Side chain swaps in a minibinder against an archaeal acetolactate synthase subunit

The target is the small subunit of an archaeal acetolactate synthase, or possibly one domain of it: MEREHVLVALVEDEPGVMQRISGMFTRRHFNIDTISVGHTEKEGISRMTITFWGDDKKAEQIIKQLNRIIEVIKVMKMDRDSIQRELALIKLNTSDAAVRREIIEYTNIFRAKIVDVGKDSMIVEVTGDPDKVDAFVKLVTPFGIKELAVAGMTAMNRGSKPQGNGK

The starting design is an 89-residue minibinder: SGEKYVVEVYKHKRTGKVYVHLVVLPEEVYEEVEERGESPYPDDELLKVSDFETGEEFIIPAGELKLVFVVELTEKQFERVKAMLKARR

In silico complex, binder last:
């Protein structure tokens, strides 16, 4: 059964690591949806969040191939209830003053942020899980979207303890 | 107060269309919905929802909708969203 998968890879911050990972995806014909990379709490180690559409066999293939890369320290499959966050910047057409006022009102009501105001445009920032960000983009689409930028997902498994500590 | 003016934002599970449901909820229900991120309605409950883009109203079983987020509004904001949806029709 195909679904969206979210993987996290902890990788060493070495020149060429991204090229090796990207090359593997290309050679293996993995259809990767998004990749984001950021620092971790440990010096010299980065966190990659990788999303793709596929079945469980495809996910196992990707995990297996990632683990063969020497700079890849650990690959984790994110649970379906993992914390997943995106950020979107939405540039809206505000050449009409009535539209500008309506966008300001909706942004306040739906708790997004206006981060820039131009002559004929406004930029709105929204954060949340992927469904929230997607829904908000759809809510503002009637105003006219000039430009949309969505940051790649950052994901983390919840901190639940499946069994008692000290065992 | 004991009641909250709320907009609930849903995606239709099959089509992905976005609908809004304007409702007054008891505070305890609102807090539970916000914490859990799940619809407070049984699957067979019929909801009167609006397509936000067009303002058109539909009656859709709650089980066909996925709650995406919920927002508490002031009464003034609640009435303003209602008026904006009506004007779009």
């Amino acid at each position: 059964m195909e679904r969206e998968h979210v993987l996290v890879a902890l990788v060493e911050d070495e020149p060429g690591v991204m090229q090796r990972i990207s090359g593997m995806f290309t050679r293996r014909h993995f259809n990767i949806d998004t990749i984001s990379v950021g620092h971790t709490e440990k010096e010299g180690i980065s966190r990659m969040t990788i999303t793709f559409w596929g079945d469980d066999k495809k996910a196992e293939q990707i995990i297996k191939q990632l683990n063969r890369i020497i700079e890849v320290i650990k690959v984790m499959k994110m649970d379906r209830d993992s914390i997943q966050r995106e950020l979107a910047l939405i540039k809206l057409n505000t050449s009409d003053a009535a539209v500008r006022r309506e966008i300001i009102e909706y942004t306040n009501i739906f708790r997004a942020k206006i981060v820039d105001v131009g002559k004929d445009s406004m930029i709105v920032e929204v954060t949340g899980d992927p469904d929230k960000v997607d829904a908000f983009v759809k809510l503002v689409t009637p105003f006219g979207i000039k430009e949309l930028a969505v940051a790649g997902m950052t994901a983390m498994n919840r901190g639940s303890k499946p069994q008692g500590n000290g065992k | 107060s004991g009641e909250k003016y709320v907009v609930e934002v849903y995606k239709h599970k099959r089509t992905g269309k976005v609908y809004v449901h304007l409702v007054v909820l008891p505070e305890e229900v609102y807090e539970e919905v916000e914490e859990r991120g799940e619809s407070p309605y049984p699957d067979d409950e019929l909801l009167k929802v609006s397509d936000f883009e067009t303002g058109e109203e539909f009656i859709i079983p709650a089980g066909e909708l996925k709650l995406v987020f919920v927002v508490e509004l002031t009464e003034k904001q609640f009435e303003r969203v209602k008026a904006m949806l009506k004007a779009r029709r």

The site is mostly helical. One stretch of the target presents Glu102, Glu105, Tyr106, Ile109 and Phe110, followed by Arg111 in a loop. Another presents the charged Asp131, Lys132, Asp134 and Lys138 alongside the nonpolar Ala135, Leu139 and Pro142. The binder meets this surface with several strands, a loop and its second helix.

All structures and binding effects here are computed, not measured. Each round makes one swap in the working design, the best variant so far, and the swap carries forward only if it comes out ahead.

Q: Binder Val68, on strand 5, rests against target Asp131, Lys132 and Ala135. What does Val68 to Ile do?

A: It is predicted to diminish binding, so valine stays. The variant has no reliable modelled placement on the target, but the space may be too tight for an extra carbon.

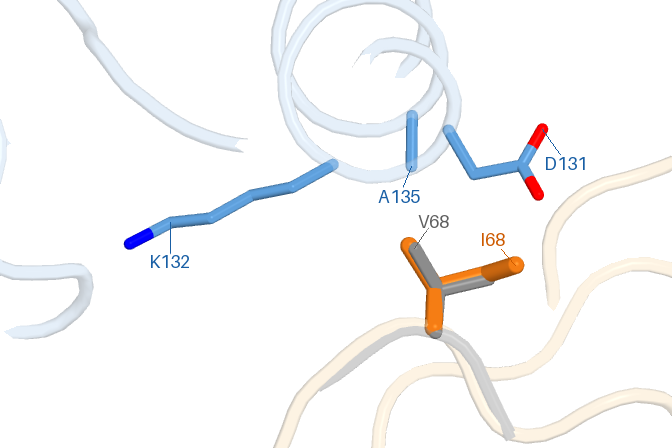
Binder Val68 to Ile, with the old side chain in gray, the new one in orange, and target Asp131, Lys132 and Ala135 in blue. In every panel, a dashed line is a polar contact in that particular model; some don't hold up in repeat predictions, and the text doesn't count them.

Q: On the same strand, Lys66 forms a salt bridge with target Asp131. How does Lys66 to His fare?

A: It comes out behind in the prediction, and its position on the target is uncertain. Histidine is shorter and mostly uncharged at neutral pH, so it probably makes a poorer partner for the aspartate.

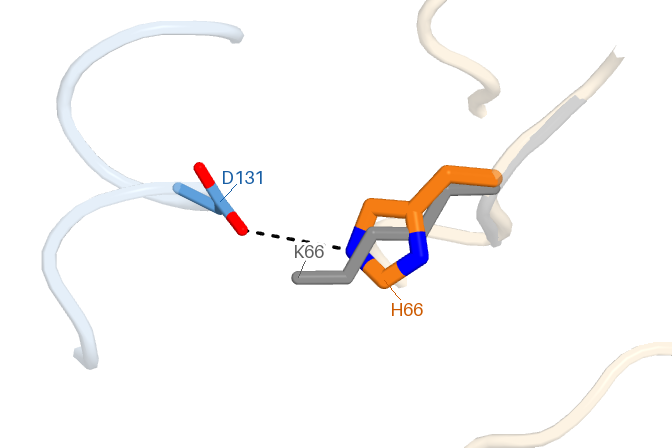
Binder Lys66 to His, beside target Asp131.

Q: Lys11, on binder strand 1, forms salt bridges with target Asp131 and Asp134, close to the like charge of Lys138. What about Lys11 to Arg?

A: The swap is predicted to be damaging and is dropped. No dependable arrangement emerges. Since the charge is preserved, arginine's longer, broader shape may be the problem.

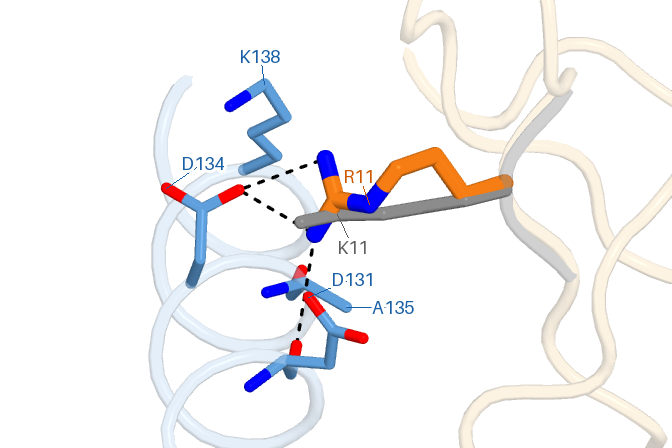
Binder Lys11 to Arg, with target Asp131, Asp134, Ala135 and Lys138.

Q: Binder Val18, on strand 2, touches target Ala135, Lys138 and Leu139. What follows from Val18 to Phe?

A: This is predicted to boost binding, and Phe18 joins the working design. The ring lies against Ala135 and Lys138, and the binder shifts. Its Phe52 and Phe69 reach target Ile109, while its Val7 leaves Phe110. Binder Lys11 settles against Asp131, losing the Asp134 salt bridge but moving away from Lys138. The gain may reflect both the broad ring and this repositioning.

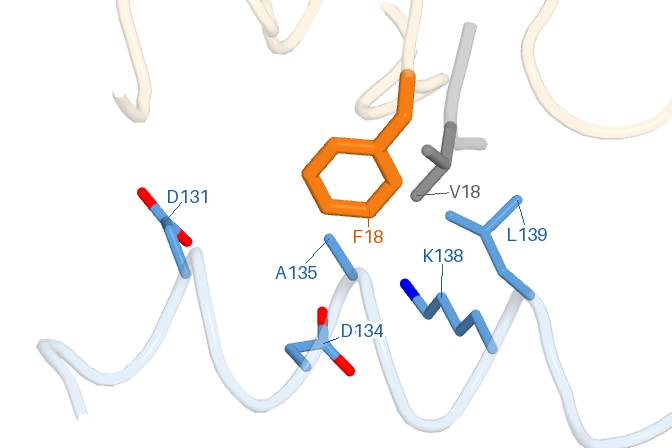
Binder Val18 to Phe, with target Asp131, Asp134, Ala135, Lys138 and Leu139.

Q: Phe52, in a binder loop, contacts target Tyr106, Ile109, Phe110 and Leu139. How does Phe52 to Ile compare?

A: It comes out ahead in the prediction and is kept. Ile52 sits against Ala135, Lys138 and Leu139. Binder Phe18 gains contact with Asp131, binder Glu53 meets Lys138, and binder Arg88 hydrogen-bonds to the Leu139 backbone. Meanwhile, binder Val71 loses Ile109 and Arg111, and binder Arg80 stops packing against Glu105. A smaller hydrophobic side chain may let the binder settle toward the helix bearing Leu139.

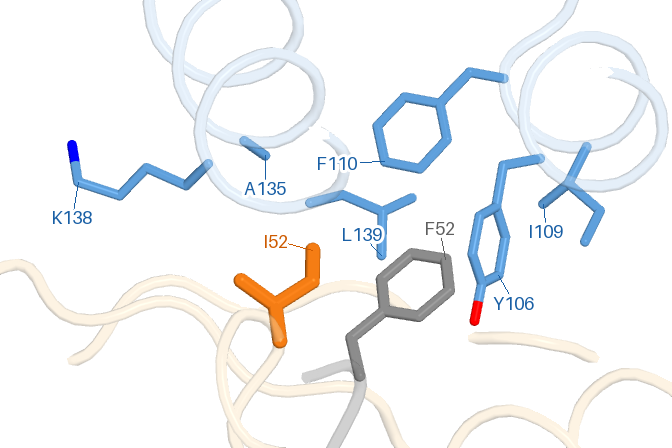
Binder Phe52 to Ile, with target Tyr106, Ile109, Phe110, Ala135, Lys138 and Leu139.

Q: Binder Val68 now lies against target Asp131 and Lys132. What happens with Val68 to Phe?

A: Predicted binding diminishes sharply, and valine remains. The complex is too uncertain to read contacts from, but the losses with both isoleucine and phenylalanine suggest little spare room here.

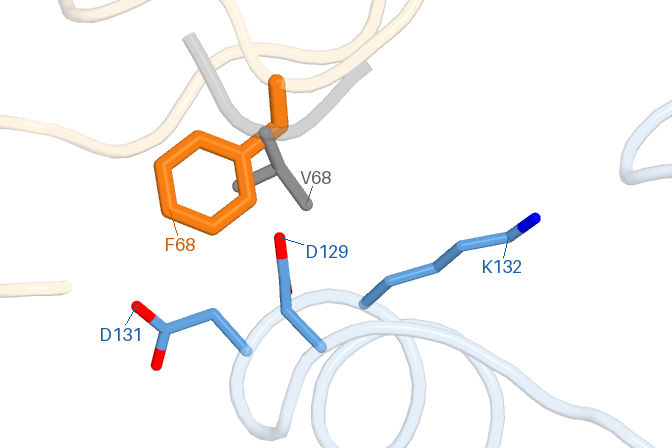
Binder Val68 to Phe, with target Asp129, Asp131 and Lys132.

Q: Arg36, on binder helix 1, has no consistent contact with the target. Does Arg36 to Lys matter?

A: The swap is predicted to be tolerated, with essentially no change, so Arg36 stays. Lysine finds no lasting partner either, as might be expected for a conservative swap outside the interface.

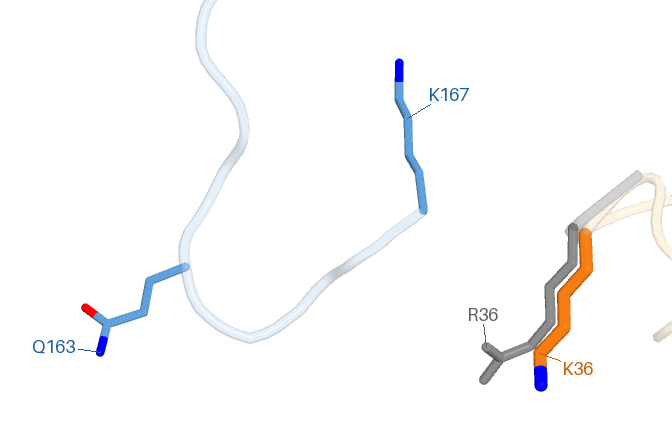
Binder Arg36 to Lys, with target Gln163 and Lys167.

Q: Arg88, on binder helix 2, leans on target Leu139 and hydrogen-bonds to its backbone. What is the effect of Arg88 to Val?

A: It falls far behind in the prediction. Valine touches Pro142 instead, and new contacts from binder Val7 to Phe110 and binder Gln77 to Ile109 do not compensate. Losing arginine's reach and hydrogen bond is the likely cost.

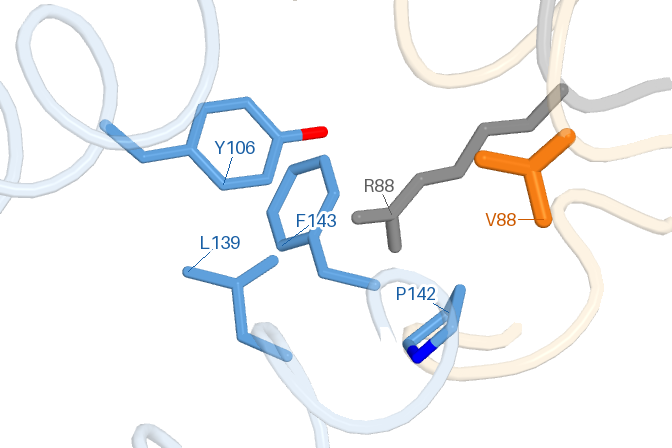
Binder Arg88 to Val, with target Tyr106, Leu139, Pro142 and Phe143.

Q: The binder's loop residue Ile52 nestles against target Ala135, Lys138 and Leu139. How does Ile52 to Arg turn out?

A: It is predicted to be very damaging, so isoleucine is retained. No trustworthy binding arrangement results. Unlike isoleucine or phenylalanine, arginine would bring a positive charge to a largely nonpolar patch beside Lys138, which may explain the loss.

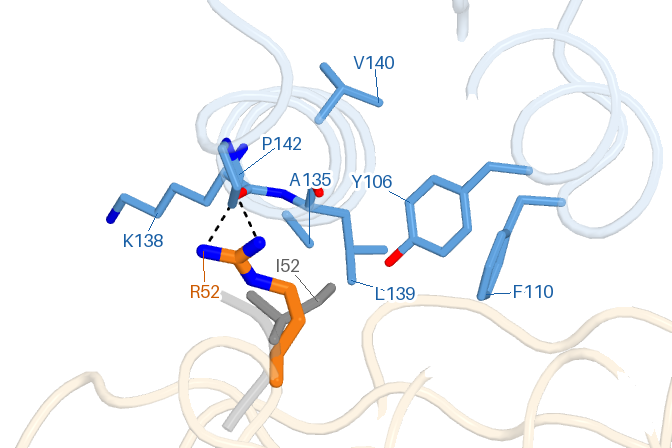
Binder Ile52 to Arg, with target residues including Ala135, Lys138 and Leu139.

Q: Glu35, on binder helix 1, has no regular partner on the target. What does Glu35 to Leu bring?

A: The swap is predicted to diminish binding greatly and is set aside. Leucine has no regular partner either, and binder Val71 gains a contact with target Ile109. The contacts do not explain this result.

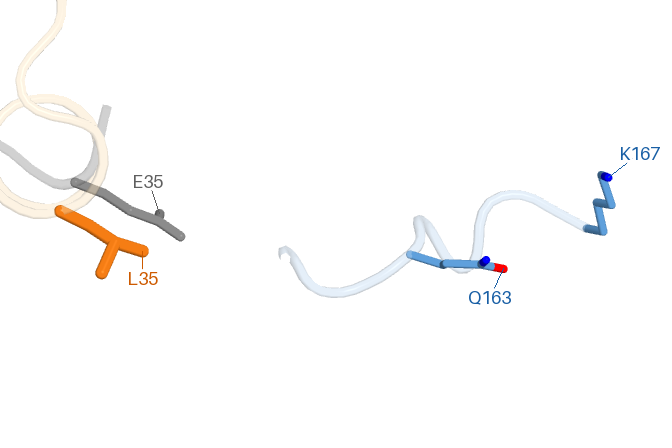
Binder Glu35 to Leu, with target Gln163 and Lys167.

Q: By this round, Val7 on binder strand 1 makes no sustained contact with the target. How does Val7 to Ile do?

A: It is predicted to be advantageous, and Ile7 enters the working design. It just grazes target Ile109, while binder Val81 gains contact with Tyr106. The extra carbon may improve nearby packing, though the direct contact is too faint to be a firm explanation.

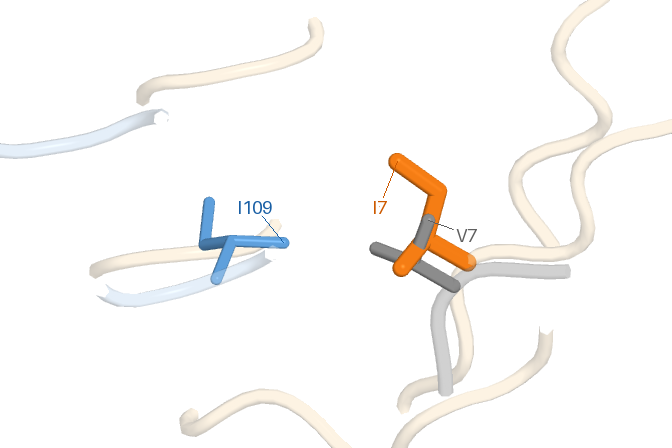
Binder Val7 to Ile, beside target Ile109.

Q: Leu73, in a binder loop, rests on target Ile109. What comes of Leu73 to Tyr?

A: The variant comes out far behind in the prediction. Tyrosine still meets Ile109, but binder Val81 loses its contact with Tyr106. The bulkier, more polar side chain may disturb how the adjoining binder helix sits.

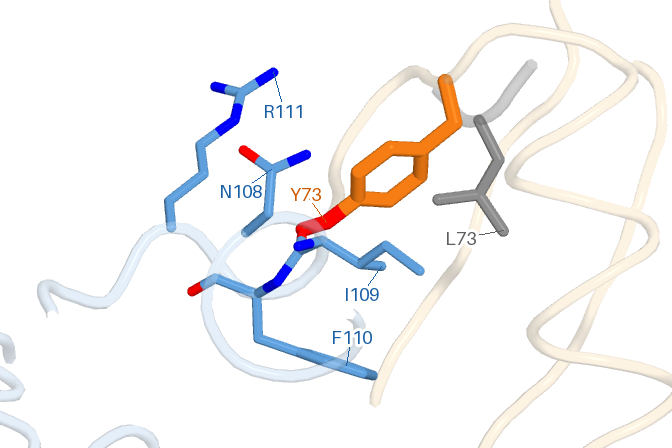
Binder Leu73 to Tyr, with target Asn108, Ile109, Phe110 and Arg111.

Q: Starting from the same leucine against target Ile109, what about Leu73 to Ile?

A: Predicted binding is about level, and Leu73 stays. Isoleucine keeps the Ile109 contact, suggesting that an aliphatic side chain of this size fits with either branching pattern.

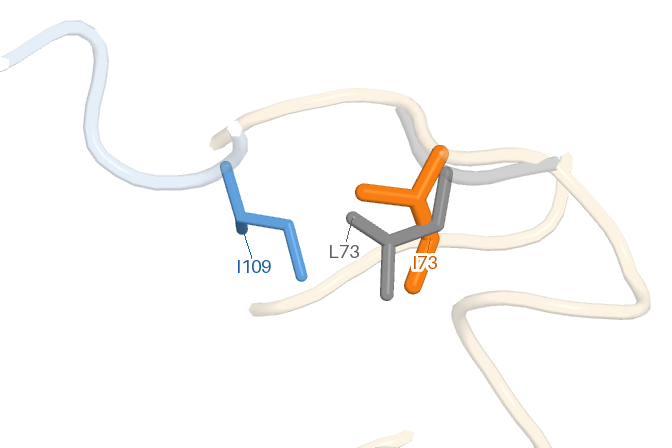
Binder Leu73 to Ile, beside target Ile109.

Q: In the working design, Arg80 on helix 2 lies against target Glu105. What does Arg80 to Lys change?

A: It is predicted to be tolerated without a clear gain, so it is not carried forward. Lysine keeps the contact and adds a salt bridge to Glu105. Exposed charge pairs compete with water, which may be why this one adds so little.

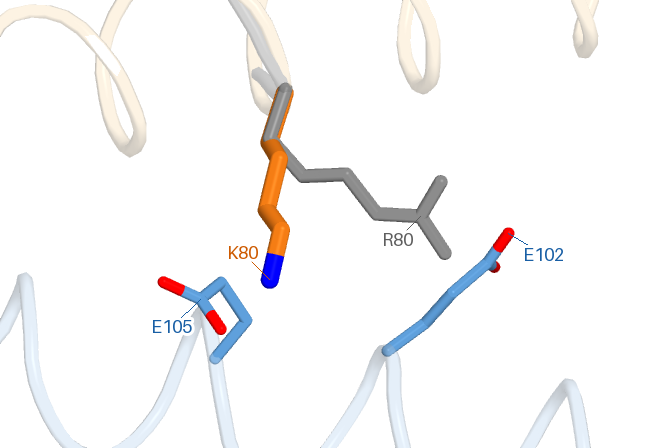
Binder Arg80 to Lys, with target Glu102 and Glu105.

Q: Binder Phe18 now spans target Asp131, Asp134, Ala135 and Lys138. Where does Phe18 to Leu land?

A: It lands far behind in the prediction. Leucine keeps Asp134 and Ala135 but misses Asp131 and Lys138 at either end. With valine also ranking below phenylalanine, the position seems to favor a broad ring lying along the target helix.

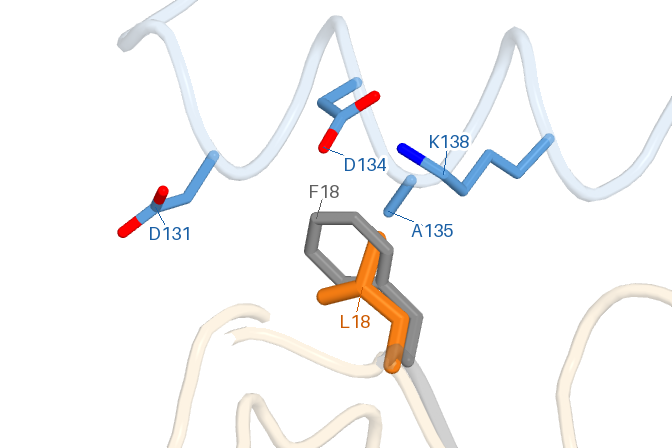
Binder Phe18 to Leu, with target Asp131, Asp134, Ala135 and Lys138.

Q: Gln77, on binder helix 2, brushes target Glu105 and Ile109. How does Gln77 to Asn fare?

A: The swap is predicted to be strongly damaging, and glutamine stays. The shorter asparagine keeps only a faint contact with Glu105. Reach may matter, but such light contacts hardly account for so large a loss.

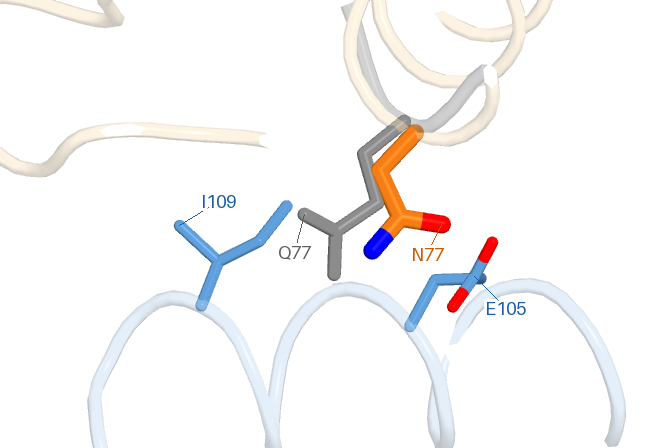
Binder Gln77 to Asn, with target Glu105 and Ile109.

Q: Binder Arg88 hydrogen-bonds to the backbone of target Leu139 and now touches both Leu139 and Pro142. What happens with Arg88 to Met?

A: Binding is predicted to diminish steeply, so arginine remains. Methionine only skims Pro142. Short valine and longer methionine both lose the hydrogen bond, which points to arginine's polar tip as the important feature.

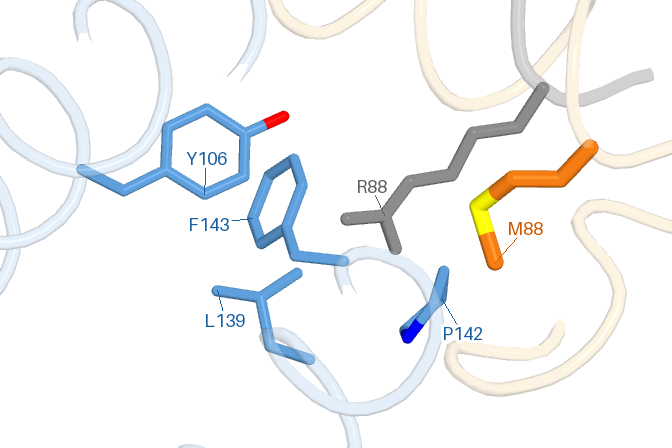
Binder Arg88 to Met, with target Tyr106, Leu139, Pro142 and Phe143.

Q: Pro26, on binder strand 2, makes no persistent target contact. What is the effect of Pro26 to Glu?

A: The prediction is essentially unchanged, and Pro26 stays. Glutamate does not engage the target either, probably because the position is too far from the site.

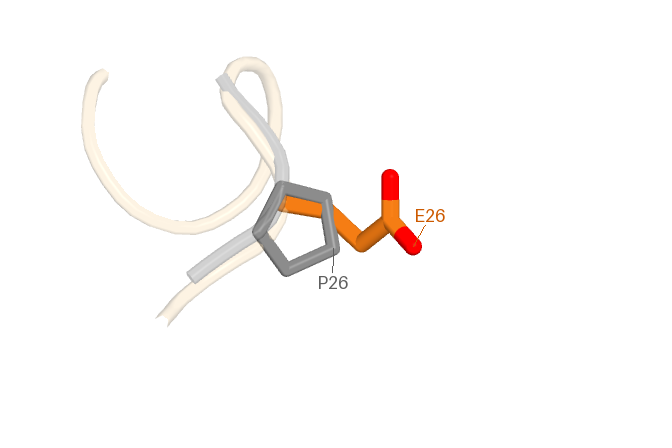
Binder Pro26 to Glu, with no target residue near enough to draw.

The best design of the series carries Val7 to Ile, Val18 to Phe and Phe52 to Ile. It comes out far ahead of the start in the prediction, and its interface is modelled with confidence.

Its sequence is: SGEKYVIEVYKHKRTGKFYVHLVVLPEEVYEEVEERGESPYPDDELLKVSDIETGEEFIIPAGELKLVFVVELTEKQFERVKAMLKARR

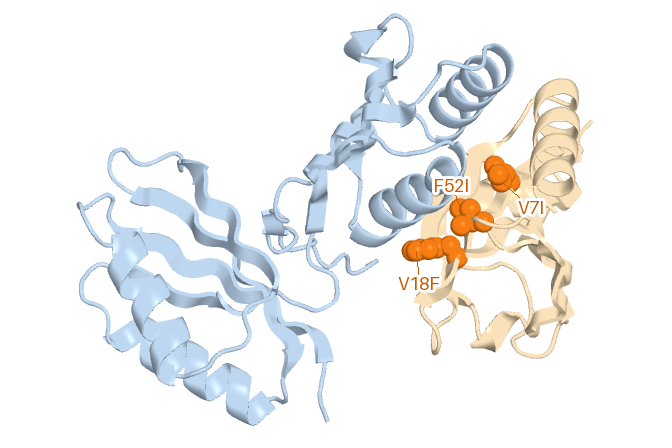
The final complex, with the target in pale blue, the binder in pale orange, and the changed side chains Ile7, Phe18 and Ile52 as orange spheres.

Along the target helix running through Asp131 and Leu139, the predictions favor a broad aromatic ring at binder position 18, a compact hydrophobic isoleucine at 52, and an arginine at 88 that can hydrogen-bond to the target backbone. Around target Asp131 and Lys132, they favor lysines at binder positions 11 and 66 to pair with the aspartate, and a small valine at 68.

Near target Glu105 and Ile109, the predictions favor isoleucine over valine at binder position 7 and glutamine over asparagine at 77. They accept leucine or isoleucine at 73, and arginine or lysine at 80. Binder Val9, Phe69, Val81 and Met84 add hydrophobic contact around Tyr106 and Phe110, though no swap tests them.

The computed results argue against extra bulk at 68 or 73, a smaller aliphatic residue at 18, arginine at 11 or 52, histidine at 66, and nonpolar replacements at 88. They also disfavor leucine in place of Glu35, so even a position without a lasting target contact needs checking before it is changed.